# Nanobody design against decorator protein D

The target is decorator protein D from Caudoviricetes.

Target sequence: MKNTNVDMLAGSRDLNAWEPTQIFAGESPIHTDNGVASSDIDMYQVVYRKEDGTIAAFDDTVYPGTGSGGDEGEGTVTAILPVGISAQATKSGQTVQFYTGGTFNIDAITWPKAIDDLVKAKSLFELGRSTIIIKKLY

Starting nanobody, numbered sequentially along the chain: QVQLVESGGGLVQVGGSLRLSCVVSGSISPHYWMGWYRQAPGKRREMVADITGYDSTNYAGSVKGRFTISRDNAKKTSYLQMNNVKPEDTGVYYCRLLDILLYWGQGTQVTVSS

All structures and binding effects here are computational predictions, with no experimental measurements behind them.

## CDR2, CDR1 and the target helix

The first mutant is Ser56→Tyr/Asp99→Ser/Leu101→Val. In the starting design, CDR2 Ser56 rests against target Lys120, while in CDR3 Asp99 forms a salt bridge with target Arg129 and Leu101 lies on target Thr76. Where these edits are made, predicted affinity falls sharply, and the start remains the reference. No reliable binding pose emerges, and no single edit can be blamed.

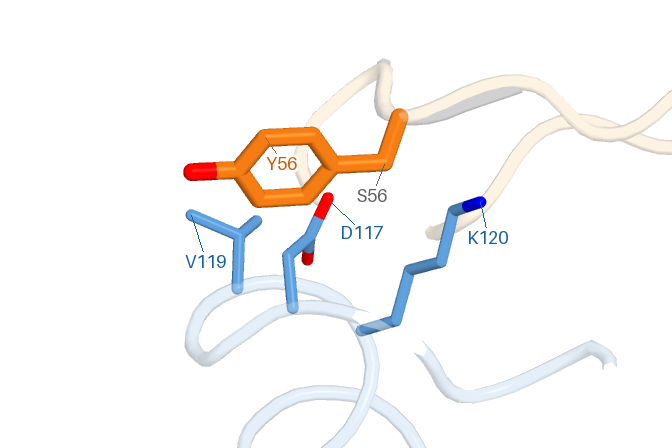
Ser56→Tyr near target Asp117, Val119 and Lys120, with the old side chain gray, the new one orange and target residues blue. Only one of the repeated predictions is pictured each time, with dashes for its possible hydrogen bonds; the text counts only contacts that most of the models share.

Tyr54→Asn replaces a CDR2 ring that lies across Val119, Ser123 and Glu126 of the target helix and hydrogen-bonds to Glu126. The predicted effect is strongly unfavorable for binding. The complex is left uncertain. Asparagine can hydrogen-bond too, but probably lacks the reach and flat surface to cover this stretch of helix.

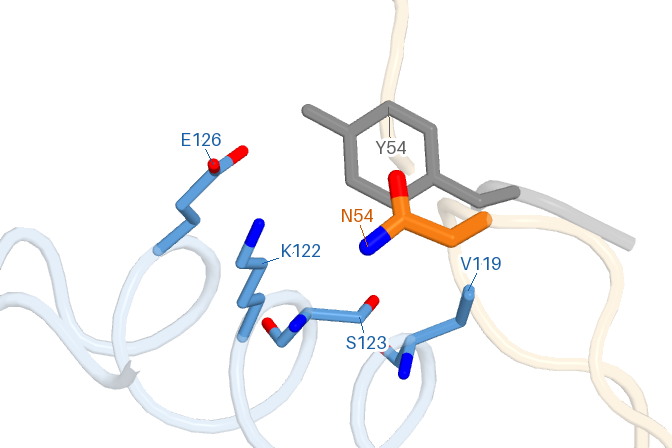
Tyr54→Asn with target Val119, Lys122, Ser123 and Glu126.

His31→Ile changes a CDR1 residue that only grazes target Leu127. In the modelled complex this is an affinity-enhancing change, and the mutant becomes the reference. Ile31 packs against target Glu126 and Arg129. Both are charged at their tips, but their carbon stems likely offer a surface that suits a hydrophobic side chain.

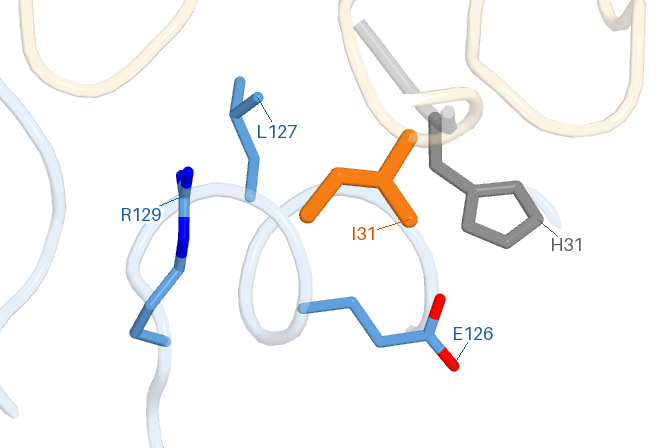
His31→Ile with target Glu126, Leu127 and Arg129.

Tyr32→Arg alters the next CDR1 position, which lightly brushes target Leu127 and Arg129. With this edit in place, the binder is predicted to underperform the reference by a wide margin. Its placement becomes unreliable. Repulsion from target Arg129 is possible, as is loss of a ring that supports the binder's own loops.

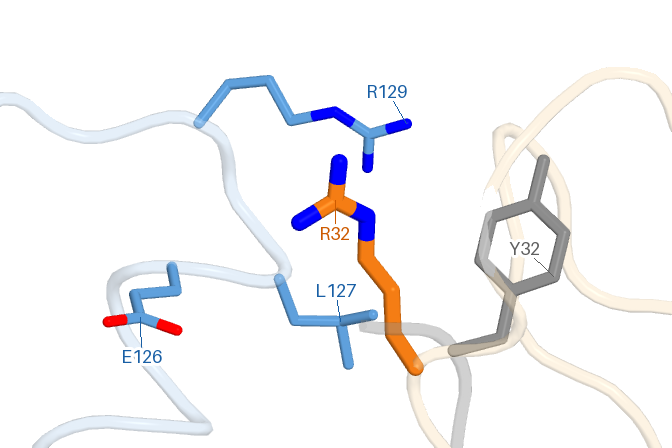
Tyr32→Arg with target Glu126, Leu127 and Arg129.

## CDR3 and the target strand

Leu101→Ile reshapes the CDR3 side chain that sits on Thr76 of the target strand. As far as predicted binding goes, it is highly detrimental. No dependable pose results. The two residues are equally large and similarly hydrophobic, so branching closer to the backbone may be what spoils the fit.

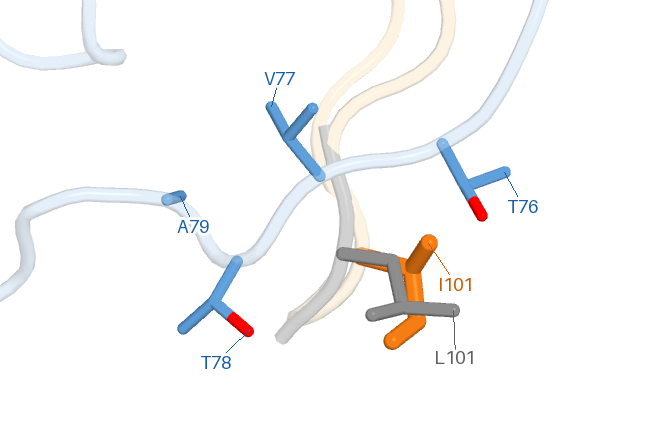
Leu101→Ile with target Thr76, Val77, Thr78 and Ala79.

Ser56→Asp/Leu101→Val/Leu102→Trp spans CDR2 and CDR3. Ser56 hydrogen-bonds to target Asp117 and touches Lys120, and Leu101 contacts target Thr76. Leu102 packs on target Val77 and Ala79, pairing backbone to backbone with Val77. Computed affinity drops steeply where these edits are made. The pose is unresolved; an acid near target Asp117, a shortened residue 101 and a bulky residue 102 could each contribute.

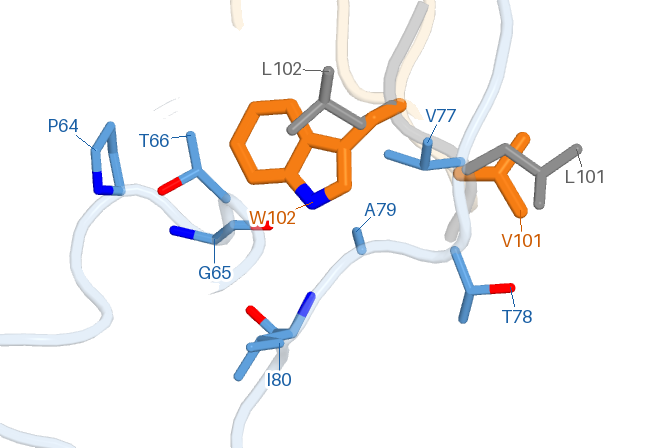
Leu102→Trp/Leu101→Val with target Pro64, Gly65, Val77, Thr78 and Ala79.

Leu101→Glu puts a charge on the side chain facing target Thr76. Its computed effect on binding is very unfavorable. The binder has no well-defined position. Taken with the isoleucine mutant, this suggests that the site depends on leucine's shape as well as its nonpolar character.

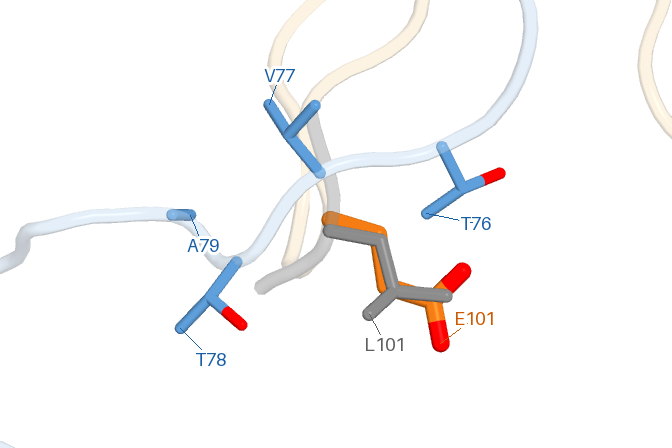
Leu101→Glu with target Thr76, Val77, Thr78 and Ala79.

Leu98→Ala trims a CDR3 side chain that leans on target Leu127. For the binder in complex with the target, this is predicted to be a strongly affinity-reducing change. No trustworthy complex forms, plausibly because a methyl group cannot fill the space between the two leucines' backbones.

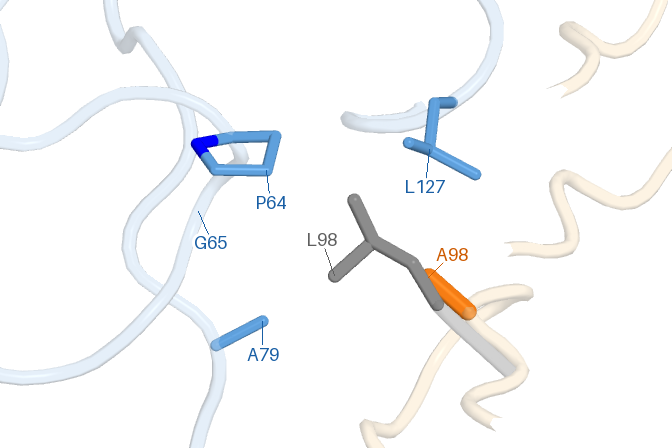
Leu98→Ala with target Pro64, Gly65, Ala79 and Leu127.

Leu102→Phe introduces a ring where leucine meets target Val77 and Ala79 and shares a backbone hydrogen bond with Val77. With it, the modelled binder falls far short of the reference. Its pose is uncertain. Phenylalanine remains hydrophobic, so the likelier problem is bulk that prevents the two backbones from lying together.

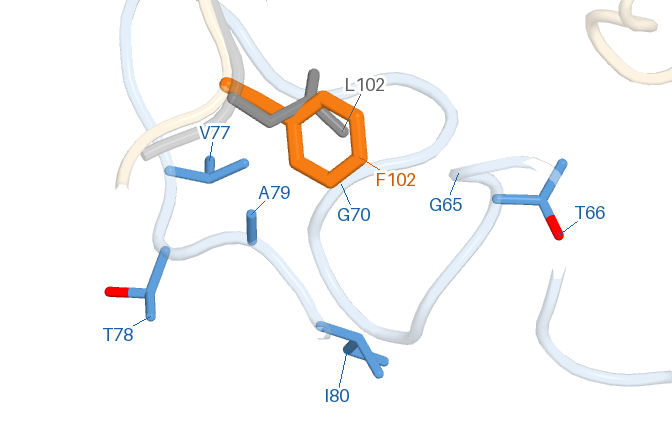
Leu102→Phe with target Gly65, Thr66, Val77 and Ala79.

## Around target Lys120 and Leu127

Tyr32→Thr/Asp50→Glu/Asn58→Lys edits CDR1 and CDR2. Tyr32 grazes target Leu127 and Arg129, Asp50 grazes target Tyr63 and Pro64, and Asn58 hydrogen-bonds to target Lys120. For predicted binding, the combination is severely detrimental.

Lys58 gains a salt bridge with target Asp116 but sits close to the like charge of Lys120. Thr32 and Glu50 make only marginal contact, with target Leu127 and Lys120 respectively. Binder Trp33 picks up packing on Lys120, while Ser56 loses it and Ile31 leaves target Arg129. Repulsion and lost packing may outweigh the new salt bridge, though the edits cannot be separated.

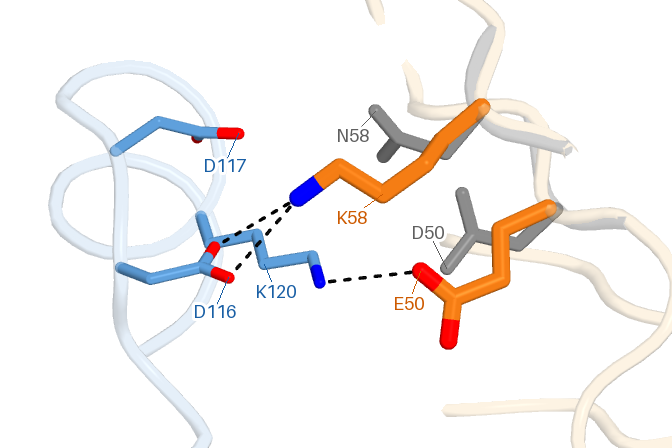
Asn58→Lys/Asp50→Glu with target Asp116, Asp117 and Lys120.

Ile31→Asn/Tyr54→Arg/Leu102→Tyr touches all three CDRs. Ile31 lies against target Glu126 and Arg129, Tyr54 covers the target helix and bonds to Glu126, and Leu102 sits on target Val77 and Ala79. Where all three are replaced, expected affinity plunges. No credible pose is found. The result echoes the single edits that removed the ring at 54 or added one at 102, without isolating a cause.

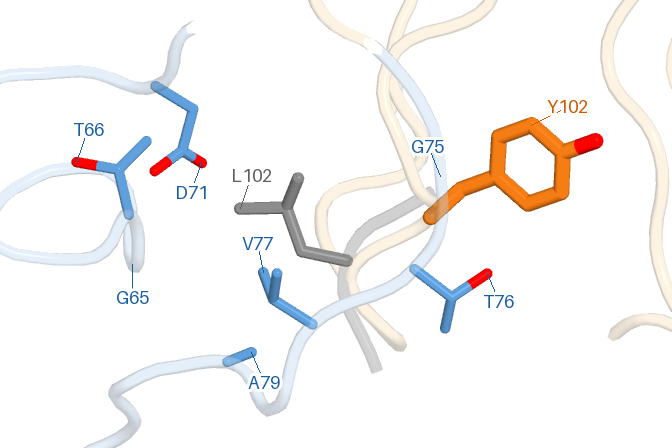
Leu102→Tyr with target Gly65, Thr66, Val77 and Ala79.

Leu98→Lys swaps the CDR3 leucine touching target Leu127 for a long, charged residue. The modelled effect is heavily unfavorable for binding. The complex is again poorly defined. Since alanine also fares badly, position 98 appears to need both volume and hydrophobicity.

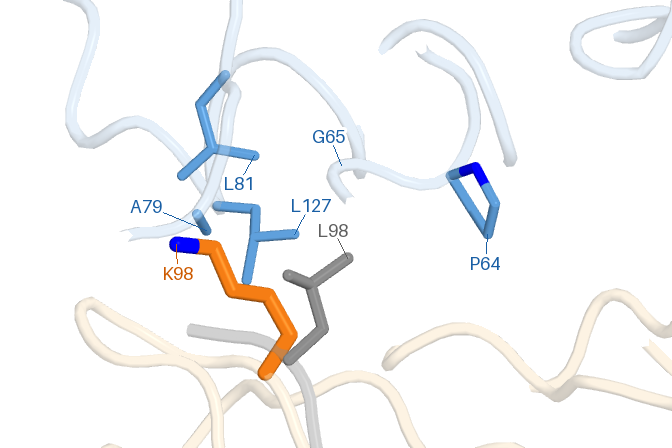
Leu98→Lys with target Pro64, Ala79, Leu81 and Leu127.

Asp50→Ser/Thr52→Ile/Asp99→Asn removes two negative charges. Asp50 skims target Tyr63 and Pro64, Thr52 skims target Val119, Lys120 and Ser123, and Asp99 pairs with target Arg129. In the computed complex, this mutant greatly reduces affinity. It has no settled pose, and the old contacts do not reveal which edit is responsible.

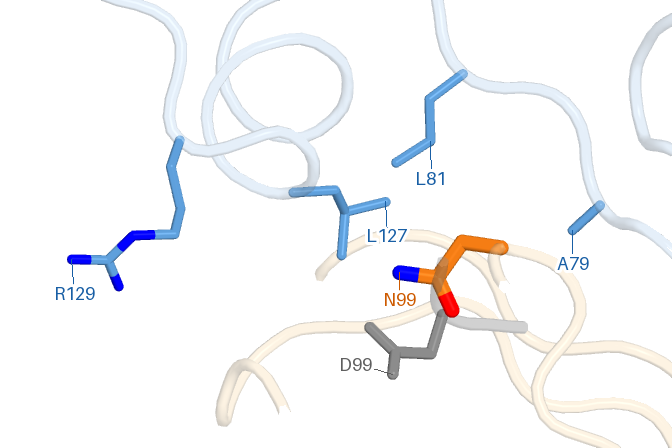
Asp99→Asn with target Ala79, Leu81, Leu127 and Arg129.

Gly53→Tyr adds a side chain where the CDR2 backbone hydrogen-bonds to target Ser123. With Tyr53 in place, the binder is predicted to trail the reference badly. Its position cannot be assigned reliably. Glycine may allow a close approach to the helix, or a loop shape, that a large residue disturbs.

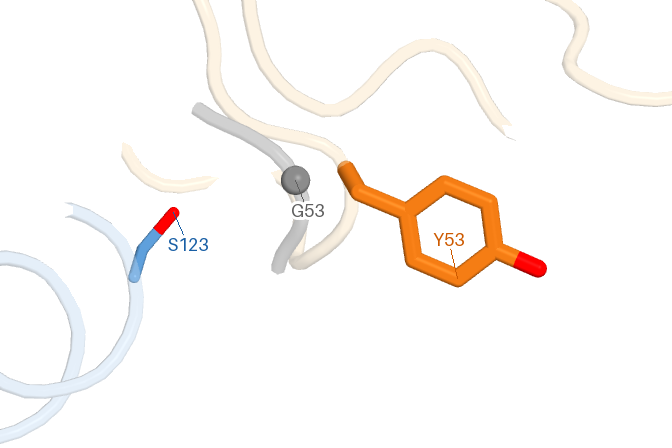
Gly53→Tyr with target Ser123.

## Along the strand and its neighboring loops

Leu102→Val shortens the CDR3 residue that packs on target Val77 and Ala79 and pairs with the Val77 backbone. As far as modelled binding goes, the edit is beneficial, and this mutant becomes the reference, retaining Ile31.

Val102 keeps the backbone bond and the Ala79 contact, though not the packing on Val77. Binder Trp33 gains contact with target Pro64, and binder Thr52 with target Ser123. In the framework, Trp104 shifts from target Glu74 to Gly73 and loses its backbone bond to Gly75, while Arg45 loses its bond to target Gly73. Valine is compact and favors extended backbones, which may suit a site that rejects rings.

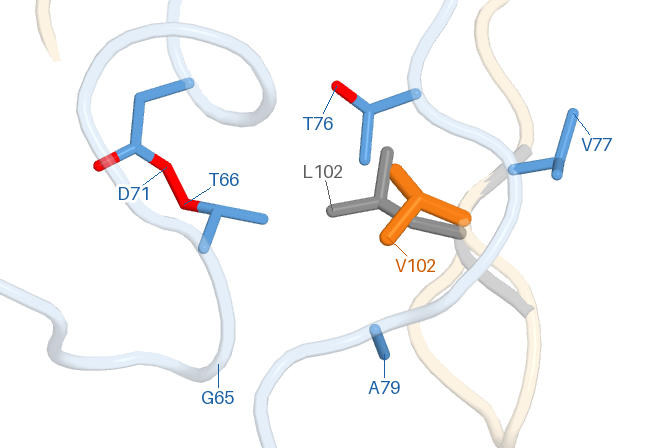
Leu102→Val with target Gly65, Thr66, Val77 and Ala79.

Asn58→Ile/Asp99→Asn/Ile100→Arg edits CDR2 and CDR3. Asn58 now only brushes target Ala114 and Lys120, and Asp99 forms the salt bridge with target Arg129. Ile100 packs on Arg129 and bonds backbone to backbone with target Ala79. Where these edits are made, predicted affinity climbs, and all three join the reference.

Ile58 packs on target Tyr63 and Lys120. Asn99 gives up the salt bridge and lightly touches target Ala79, Leu81 and Leu127. Arg100 keeps the backbone bond but loses the packing on Arg129. The new hydrophobic contact at 58 is a plausible source of the gain, although no mutant isolates it. The salt bridge is evidently dispensable in this combination.

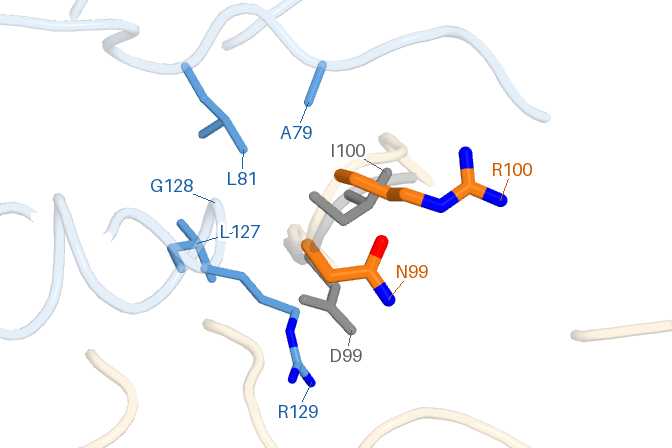
Ile100→Arg/Asp99→Asn with target Ala79, Leu81, Leu127 and Arg129.

## The CDR2 turn against the helix

Thr52→Tyr enlarges a CDR2 residue in light contact with target Lys120 and Ser123. The predicted effect is strongly unfavorable for binding. Tyr52 hydrogen-bonds to target Asp117 and packs on Val119 and Lys120, but binder Tyr54 loses its packing on Val119 and Ser123 and its bond to Glu126. The new ring seems to gain its contacts by displacing a more valuable neighbor.

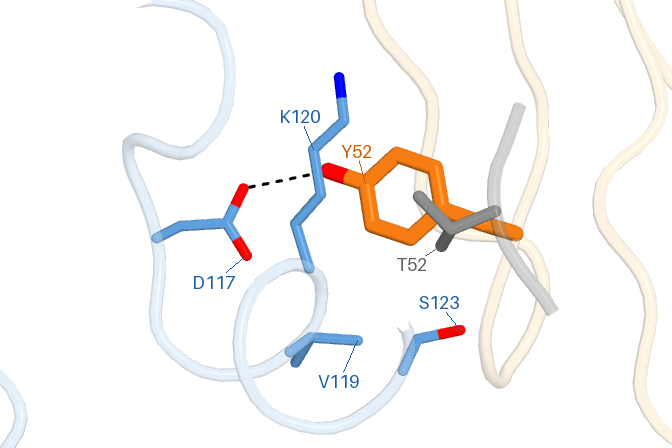
Thr52→Tyr with target Asp117, Val119, Lys120 and Ser123.

Gly53→Phe replaces the glycine whose backbone bonds to target Ser123. For the modelled complex, it is a sharply affinity-reducing change. Phe53 only grazes Ser123 and the bond disappears; binder Ile31 also loses its packing on target Glu126, and binder Ser56 on target Lys120. As with tyrosine, the ring probably keeps the loop from seating against the helix.

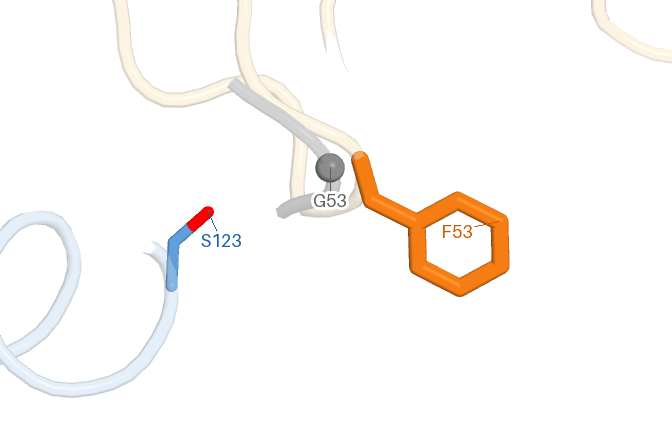
Gly53→Phe with target Ser123.

## What the target wants from a binder

The best design carries His31→Ile/Asn58→Ile/Asp99→Asn/Ile100→Arg/Leu102→Val. It has a confidently modelled interface and is predicted to bind far better than the start.

Final sequence: QVQLVESGGGLVQVGGSLRLSCVVSGSISPIYWMGWYRQAPGKRREMVADITGYDSTIYAGSVKGRFTISRDNAKKTSYLQMNNVKPEDTGVYYCRLLNRLVYWGQGTQVTVSS

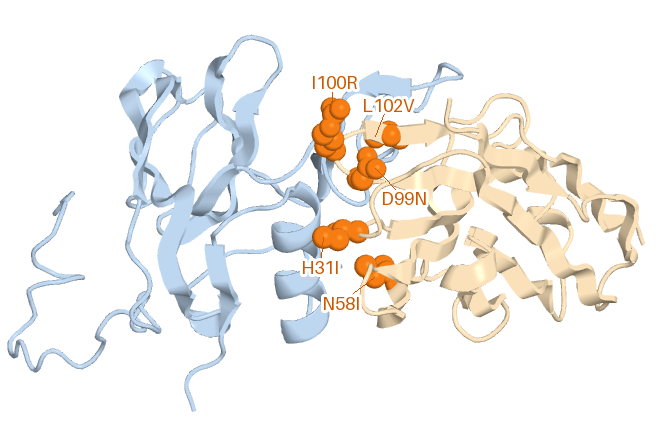
The final complex, with the target pale blue, the binder pale orange and side chains that differ from the start as orange spheres.

On the target helix, the predictions favor aromatic residues that both pack and hydrogen-bond: binder Tyr54, bonded to Glu126, and the unedited Trp33, which covers Tyr63, Ser123, Leu124 and Leu127 and bonds to Ser123. They favor a small residue at 52 and glycine at 53, whose backbone meets target Ser123. Aliphatic side chains suit the flanks, with Ile31 on target Glu126 and Leu127 and, less certainly, Ile58 on target Tyr63 and Lys120.

Along the target strand, the predictions favor backbone pairing of binder Arg100, Val102 and Trp104 with target Ala79, Val77 and Gly75, the last bond being present again in the final model. Position 102 prefers compact valine. Leucine is favored at 101, on target Thr76, and at 98, against target Ser68, Leu81 and Leu127.

They argue against rings at 52, 53 or 102, shrinking Tyr54 or Leu98, charges at 98 or 101, isoleucine at 101 and arginine at 32. Across the interface, close packing and intact backbone bonds appear to matter more than salt bridges.